# Shaping a minibinder against a GrpB family protein

Target, a GrpB family protein from Bacillales: MEEQWRIATHDPAWRSLFLETGSRLREALGEKALRIDHVGSTTITGLDAKPIIDIQISVLHLDNLPNFQLDIERVGFVFREDNPDQSKRYFREAPGNRRTHVHVRQAGSFSEQMTLLFRDYLREHPLDCLKYAEEKHRLMRLYKEQRSKYVEGKGPVVWEILQKAHLWSQEVGWKPADSDV

Starting binder, 75 residues: MSEREKMMRLLREYARRIAESDDAREVILEFIEEISKYSLEAMTALMRLYNNSGSSKQLKEAVQRAFVKRLSEEY

Here is the predicted structure of the unmutated complex.
Amino acid sequence: MEEQWRIATHDPAWRSLFLETGSRLREALGEKALRIDHVGSTTITGLDAKPIIDIQISVLHLDNLPNFQLDIERVGFVFREDNPDQSKRYFREAPGNRRTHVHVRQAGSFSEQMTLLFRDYLREHPLDCLKYAEEKHRLMRLYKEQRSKYVEGKGPVVWEILQKAHLWSQEVGWKPADSDV
Amino acid sequence: MSEREKMMRLLREYARRIAESDDAREVILEFIEEISKYSLEAMTALMRLYNNSGSSKQLKEAVQRAFVKRLSEEY
């Protein structure tokens, strides 16, 4: 289905959609969520992306799923037990709702911090953001019917940006700002 | 043993396992889970390992794949 992976022009409403959903998650989780952040491509102004809202929730103990699972489900998300990546717990929108992916990660962990660093780097470096956007469009034209090849093809540019983000983090003493919600 | 030394041993062990595997996907997922028990300091160690002239091509690929796969799916 070709419509399943179309890249859209950045939509300022994506931030508002995150804030609405993030506020409901904060209300349900309270202090169990040490952070709730807008992550993924939709959090970066000017970056064209699939219109999927990615939310990162930082918790104290990732291996304690019962501590947060029901709270997230009460907001309307479905737990993805089939998620093979055990550095996170994964939830997705209920059928019929706007595409929203929820990634629960251990607060302070490598995985949690790397996601925030990559976001902050691209927000602060518009030339690299533009380079990434251009590469995504090139790969979409090249692999338009082969989604997995599109995702794999992004590897080199993502790696280049991540190396720059790492150096930048050392230069500026990067730490994430306060939680988005 | 320091956290840094433990992390470097982990990285070498997973590089060996990835090199010995016909299909490294599960080994890489285990690596991601294990490295996620560490702070962002792991990135510095991984970048040093990646840039080391004595590091094998297979080790460099494993390090790169551990970072890139996850970010490519979200960004």

## The site

The starting binder meets a hydrophobic surface formed by the target's Phe110, Met114 and Trp159. Its helix 2 passes the target loop around Asp85, and its final residue, Tyr75, enters a pocket beside the target's Phe118. All structures and binding outcomes here are computational estimates, and none has been measured.

Each step mutates the running best, and only variants predicted to improve on it are carried forward. Mutated residues belong to the binder, and the partners they touch belong to the target.

## Around the target's Phe110 and Trp159

Step 1. Ile32 grazes Asp85 and Ser87, while Leu40 and Met43 both rest against Phe110 and Met114. Rate I32Y+L40F+M43Q: helps, hurts, or neutral?

Prediction: It hurts badly. No reliable bound arrangement emerges. Added bulk or a polar glutamine on this greasy patch could be responsible.

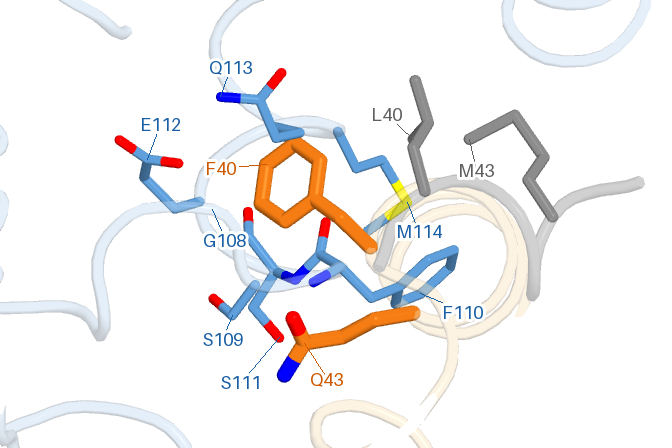
L40F and M43Q overlaid on the earlier pose near target Phe110 and Met114, with old side chains gray, new ones orange and target residues blue. Only one of the repeated predictions is pictured each time, with dashes for its possible hydrogen bonds; the text follows the consensus of the predictions, so the two can differ.

Step 2. Ile35 touches Phe110, Gln64 touches Trp159, and Met47 spans Trp159, Gln163 and His166. Does I35Y+M47A+Q64R compromise recognition of the target?

Prediction: Yes, severely. Arg64 still reaches Trp159, but Tyr35 only brushes Phe110 and Ala47 loses hold of the target. Lost hydrophobic contact is the likely cost.

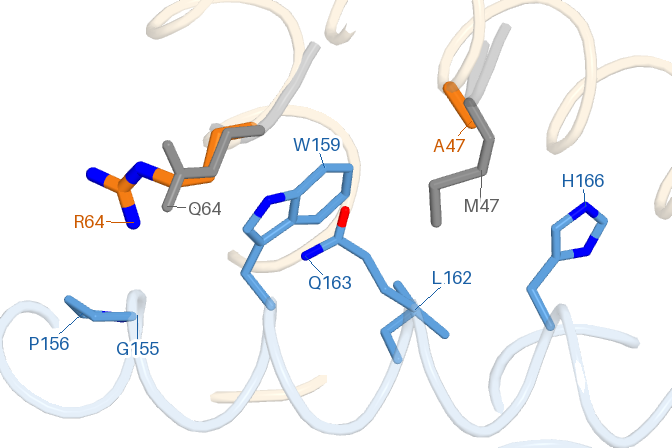
M47A and Q64R near target Trp159, Gln163 and His166.

Step 3. Val68 lies against Gly155, Val158 and Trp159, and Arg70 sits near like-charged Arg105. Tyr75 hydrogen-bonds to the backbones of target Gly40 and Thr115. If we make V68F+R70G+Y75F, do we lose affinity?

Prediction: Yes, affinity falls sharply. The model finds no convincing complex. Phenylalanine lacks tyrosine's hydroxyl, glycine weakens helices and a ring at 68 may crowd the target, so any of these mutations could contribute.

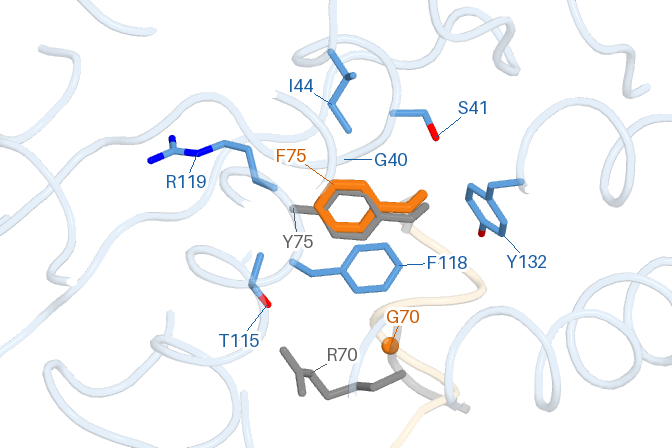
Y75F and R70G with target Gly40, Thr115 and Phe118.

Step 4. Leu40 contacts Phe110, Gln113, Met114 and Trp174, while Ala42 just skims Phe110. How does L40A+A42I stack up against the running best on binding?

Prediction: Ahead of it, and it becomes the running best. Ala40 keeps Gln113 and forms a backbone hydrogen bond with Gly108, while Ile42 settles against Phe110. A small residue at 40 may let the backbones approach while isoleucine supplies the packing, though neither is tested alone.

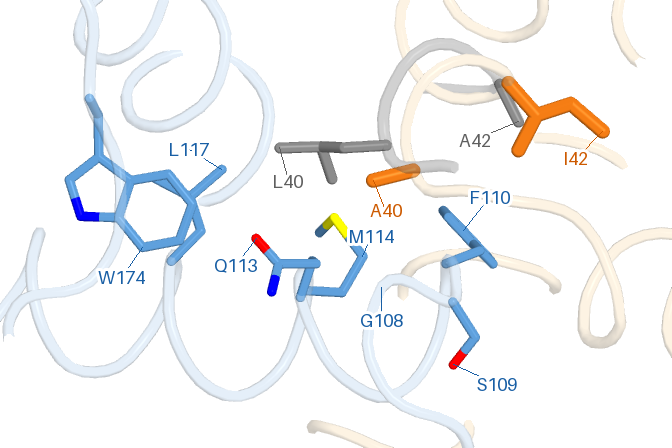
L40A and A42I beside target Gly108, Phe110 and Gln113.

## Helix 4 and the turn between helices 2 and 3

Step 5. Arg70 now pairs with Asp85 and hydrogen-bonds to Ser87. Leu71 nestles among Met114, Phe118, Val158 and Leu162, and Ser72's backbone bonds to Lys154. Does R70Q+L71I+S72I make the binder bind better?

Prediction: No, it binds far worse. Gln70 bonds to Ser111 and Ile72 adds contacts with Val151 and Val158, but the binder repositions. Its Tyr38 and Ala40 lose their backbone bonds to target Phe110 and Gly108, which probably outweighs the gains.

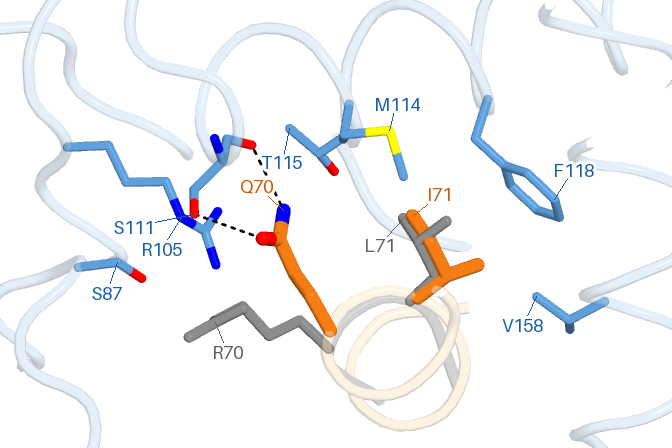
R70Q and L71I near target Ser111, Met114 and Phe118.

Step 6. Ile35 leans on Phe110, which Ser36 and Ser39 only brush. Rate I35F+S36Y+S39A: helps, hurts, or neutral?

Prediction: It hurts greatly. Phe35 and Ala39 make no lasting contact, Tyr36 lands on Trp174, and the backbone bonds at binder positions 38 and 40 break. This turn may lack room for the added rings.

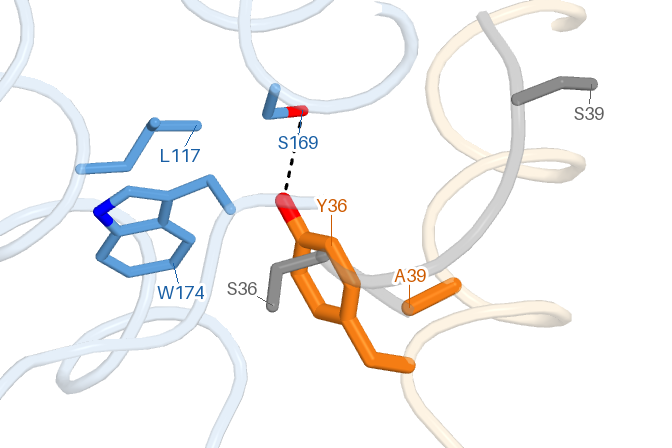
S36Y and S39A near target Leu117, Ser169 and Trp174, with the old binder overlaid on the new pose.

Step 7. Ile42 and Met43 cover Phe110, and Leu71 fills the hollow between Met114 and Leu162. Does I42A+M43A+L71I compromise recognition?

Prediction: Yes, heavily. Neither alanine holds the target, Ile71 loses Met114, and the binder moves, again breaking the turn's backbone bonds. Uncovering Phe110 is the likeliest cause.

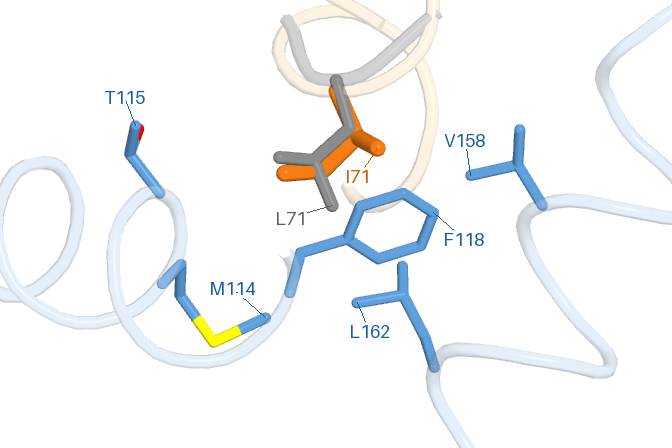
L71I among target Met114, Phe118, Val158 and Leu162.

Step 8. Glu33 touches Gln86 near like-charged Asp85, Met43 contacts Phe110 and Met114, and Tyr75 fills its pocket. If we make E33Q+M43D+Y75W, do we lose affinity?

Prediction: Yes, a great deal. The binder reseats, with Asp43 bonding to Ser109 and Ser111 and Gln33 out of contact. Trp75 reaches Leu122 but lacks tyrosine's bonds to target Gly40 and Thr115. The new polar contacts apparently cannot replace the original fit.

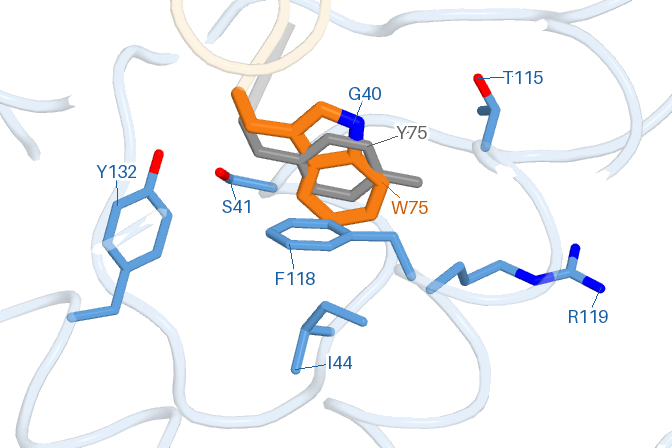
Y75W with target Gly40, Ile44, Phe118 and Arg119.

## The binder's C-terminal end

Step 9. Ser72's backbone bonds to Lys154, and Glu74 touches His103 and forms a salt bridge with Arg105. How does S72K+E74K stack up against the running best?

Prediction: Far behind it. No dependable binding mode appears. Lysine at 74 would turn attraction to Arg105 into repulsion, and lysine at 72 adds positive charge near Lys154.

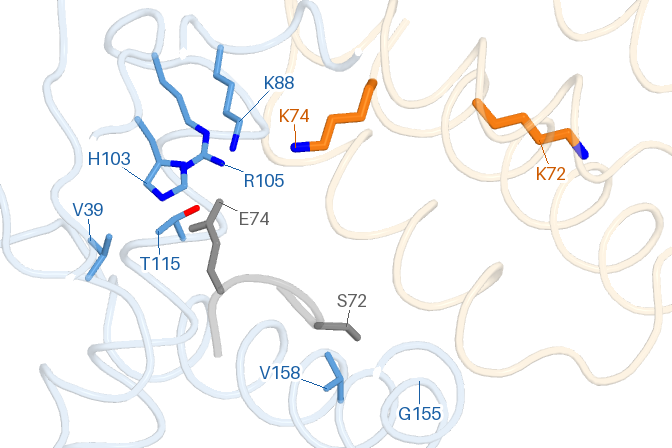
E74K and S72K overlaid on the earlier pose near target His103, Arg105 and Val158.

Step 10. Ser36 skims Ser87 and Ser111, Met43 covers Phe110 and Met114, and Tyr75 lies against Phe118 and Arg119. Does S36M+M43Q+Y75R make the binder bind better?

Prediction: No, it binds much worse. The placement is too uncertain to read contacts from. As in step 1, glutamine may suit the hydrophobic patch poorly, and arginine would bring positive charge toward Arg119.

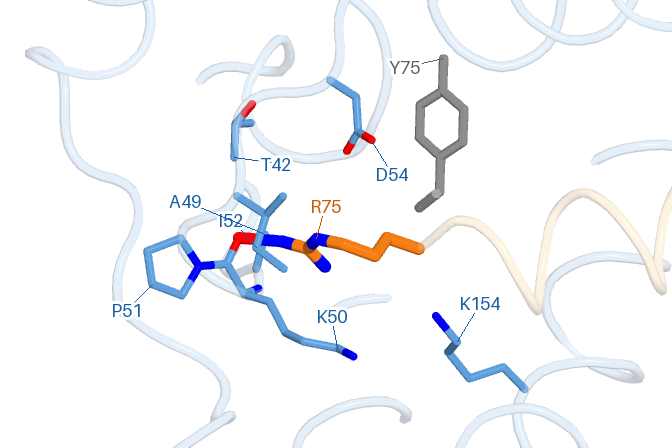
Y75R with target Lys50, Asp54 and Lys154.

Step 11. Lys69 has no regular partner, and Ser72 holds Lys154 through its backbone. Rate K69R+S72I: helps, hurts, or neutral?

Prediction: It hurts substantially. Arg69 hardly reaches Asp85. Ile72 gains Val151 and Val158, but the binder moves and loses the turn's backbone bonds, just as in step 5. The shared S72I is therefore suspect, perhaps because its bulk levers the binder out of position.

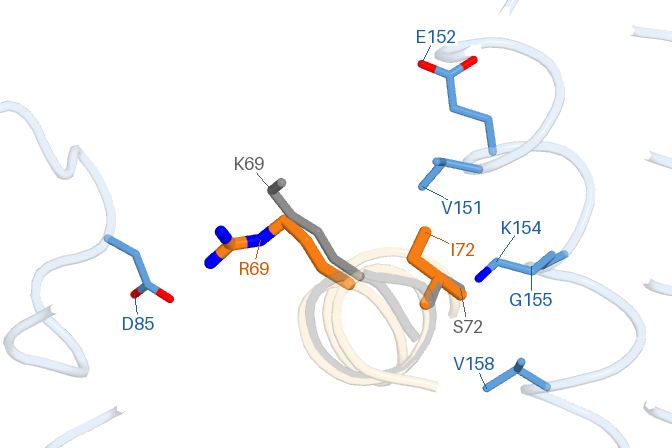
S72I and K69R near target Asp85, Val151, Lys154 and Val158.

Step 12. Ser39 lightly touches Gly108 through Phe110, Val68 meets Gly155, Val158 and Trp159, and Tyr75 bonds to target Gly40 and Thr115. Does S39Q+V68L+Y75W compromise recognition?

Prediction: Yes, strongly. Gln39 and Leu68 keep the same partners, but Trp75 again forfeits tyrosine's side-chain bonds, and binder Arg70 lets go of Asp85. The pocket seems to reward a well-placed hydroxyl over a larger ring.

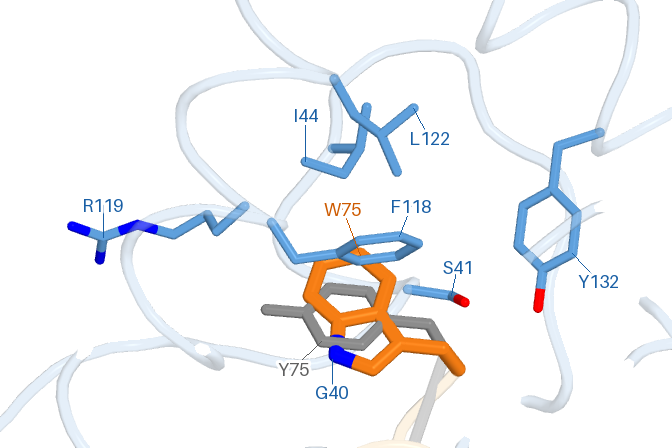
Y75W beside target Gly40, Phe118, Leu122 and Tyr132.

## The target's Asp85 loop and its surroundings

Step 13. Ser36 makes only glancing contacts, Val68 sits against Gly155, Val158 and Trp159, and Arg70 holds Asp85 and Ser87. If we make S36K+V68I+R70T, do we lose affinity?

Prediction: No, we gain it, and this becomes the running best. Lys36 takes over the Asp85 salt bridge and touches Ser87. Thr70 tucks against Ser111 and Met114, while Ile68 keeps Gly155 and Trp159. Supplying the charge from helix 2 may free position 70 for close packing.

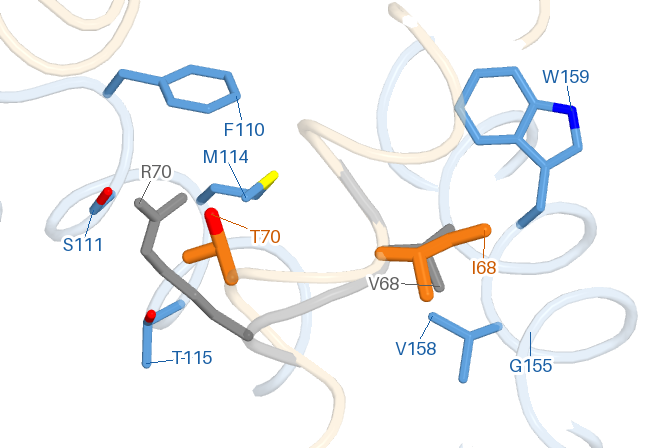
R70T and V68I with target Ser111, Met114, Gly155 and Trp159.

Step 14. Glu34 and Lys37 have no consistent partners, and Leu71 contacts Met114, Phe118, Val158 and Leu162. How does E34K+K37I+L71I stack up against the running best?

Prediction: Ahead of it, so it takes over as the running best. Ile37 meets Ser87, binder Lys36 adds backbone bonds to Ser111, and Lys34 stays unengaged. Ile71 keeps leucine's partners. Since L71I also appears in the poorer variants of steps 5 and 7, it may simply be tolerated, with the gain coming from helix 2.

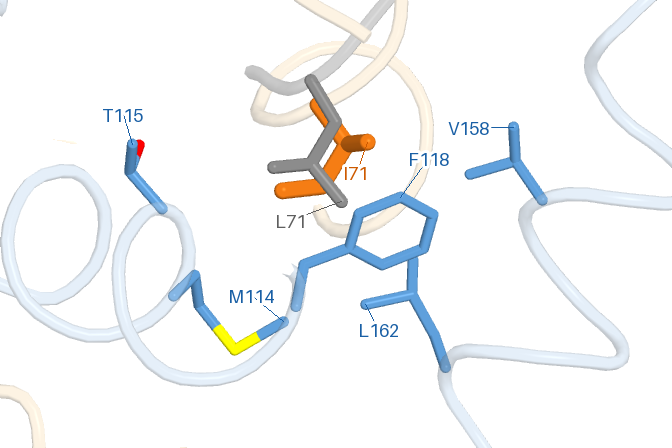
L71I against target Met114, Phe118, Val158 and Leu162.

Step 15. Lys36 engages Asp85, Ser87 and Ser111, and Met47 spans Trp159, Gln163 and His166. Does K36G+M47R make the binder bind better?

Prediction: No, it binds far worse. Gly36 keeps only a backbone bond, now to Phe110. Arg47 bonds to Gln163 but leaves Trp159 and His166. Losing the salt bridge and the aromatic contacts probably both matter.

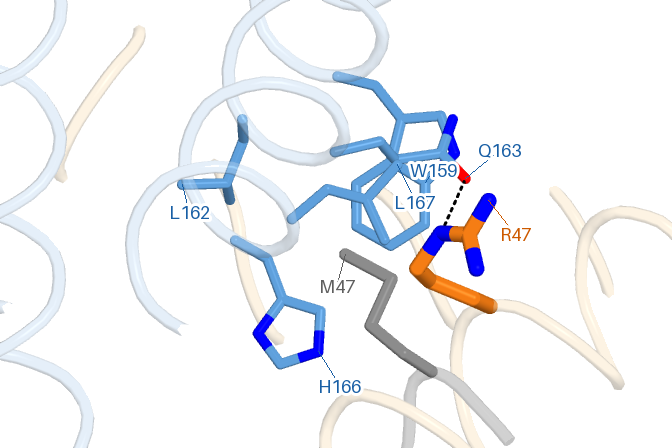
M47R near target Trp159, Gln163, His166 and Leu167.

Step 16. Ile37 touches Ser87, Ala40 holds Gly108 and Gln113, and Gln64 rests on Trp159. Rate I37N+A40H+Q64M: helps, hurts, or neutral?

Prediction: It hurts a lot. Met64 keeps Trp159, but Asn37 only grazes Ser87 and His40 loses both partners. Together with steps 1 and 4, this suggests that position 40 should stay small.

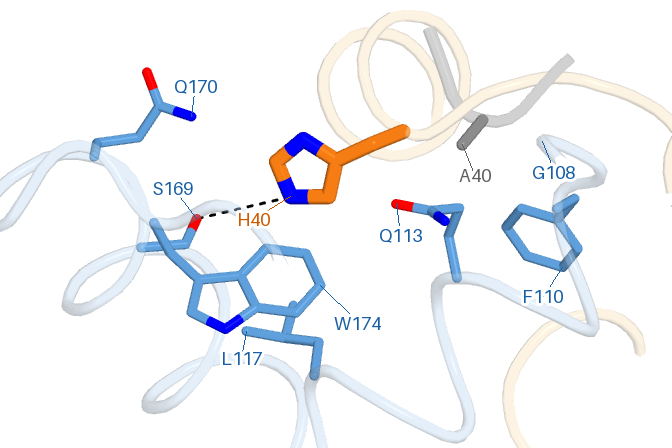
A40H near target Gly108, Phe110 and Gln113.

Step 17. Glu33 lies near like-charged Asp85, Ile37 contacts Ser87, and Ser39 skims Gly108 through Phe110. Does E33R+I37V+S39R compromise recognition?

Prediction: Yes, severely. Neither arginine finds a lasting partner, Val37 only brushes Gly108, and binder Lys36 loses Asp85 and Ser87. Removing a repulsion might have been expected to help, and the contacts do not reveal which mutation disturbs this region.

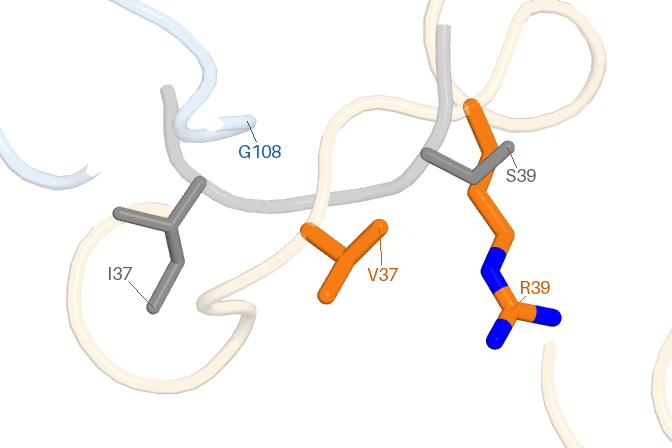
I37V and S39R near target Gly108, with the old binder overlaid on the new pose.

## What the target wants

The overall best is the step 14 design, carrying E34K+S36K+K37I+L40A+A42I+V68I+R70T+L71I. Its modelled interface is confident, and it is predicted to bind far better than the start.

Final binder: MSEREKMMRLLREYARRIAESDDAREVILEFIEKIKIYSAEIMTALMRLYNNSGSSKQLKEAVQRAFIKTISEEY

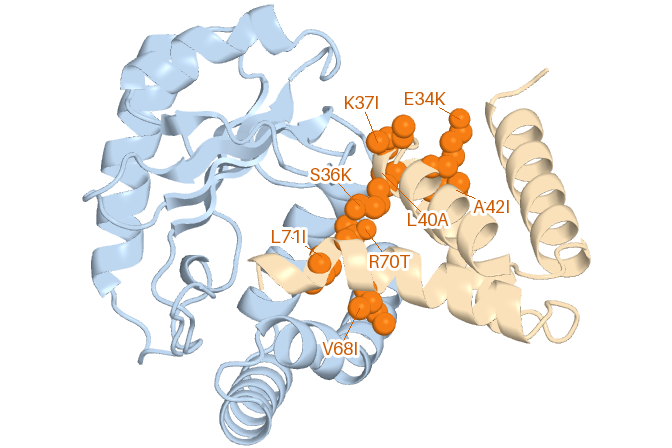
The final complex, with the target pale blue, the binder pale orange and side chains that differ from the start as orange spheres.

Every step combines mutations, so preferences at single positions remain inferences. The predictions favor hydrophobic cover for the target's Phe110 from binder Ile35, Ile42, Met43, Leu46 and Phe67. They also favor keeping binder Met47 and Tyr50 against target Trp159, with aliphatic residues at 68 and 71 and a compact threonine at 70.

At the binder's turn, they favor alanine at 40 and intact backbone bonds to target Gly108 and Phe110. Nearby, binder Lys36 supplies a positive charge for target Asp85, and binder Ile37 covers target Ser87. At the tail, they favor a small serine at 72, an acidic Glu74 facing target Arg105, and Tyr75 with its hydroxyl.

The predictions weigh against rings at binder positions 35, 36 and 40, polar or shortened side chains at 43 and 47, bulk at 72, charge reversal at 74 and the tested replacements for Tyr75. Extra local contacts appear to be a poor trade when they pull the binder off its backbone hydrogen bonds.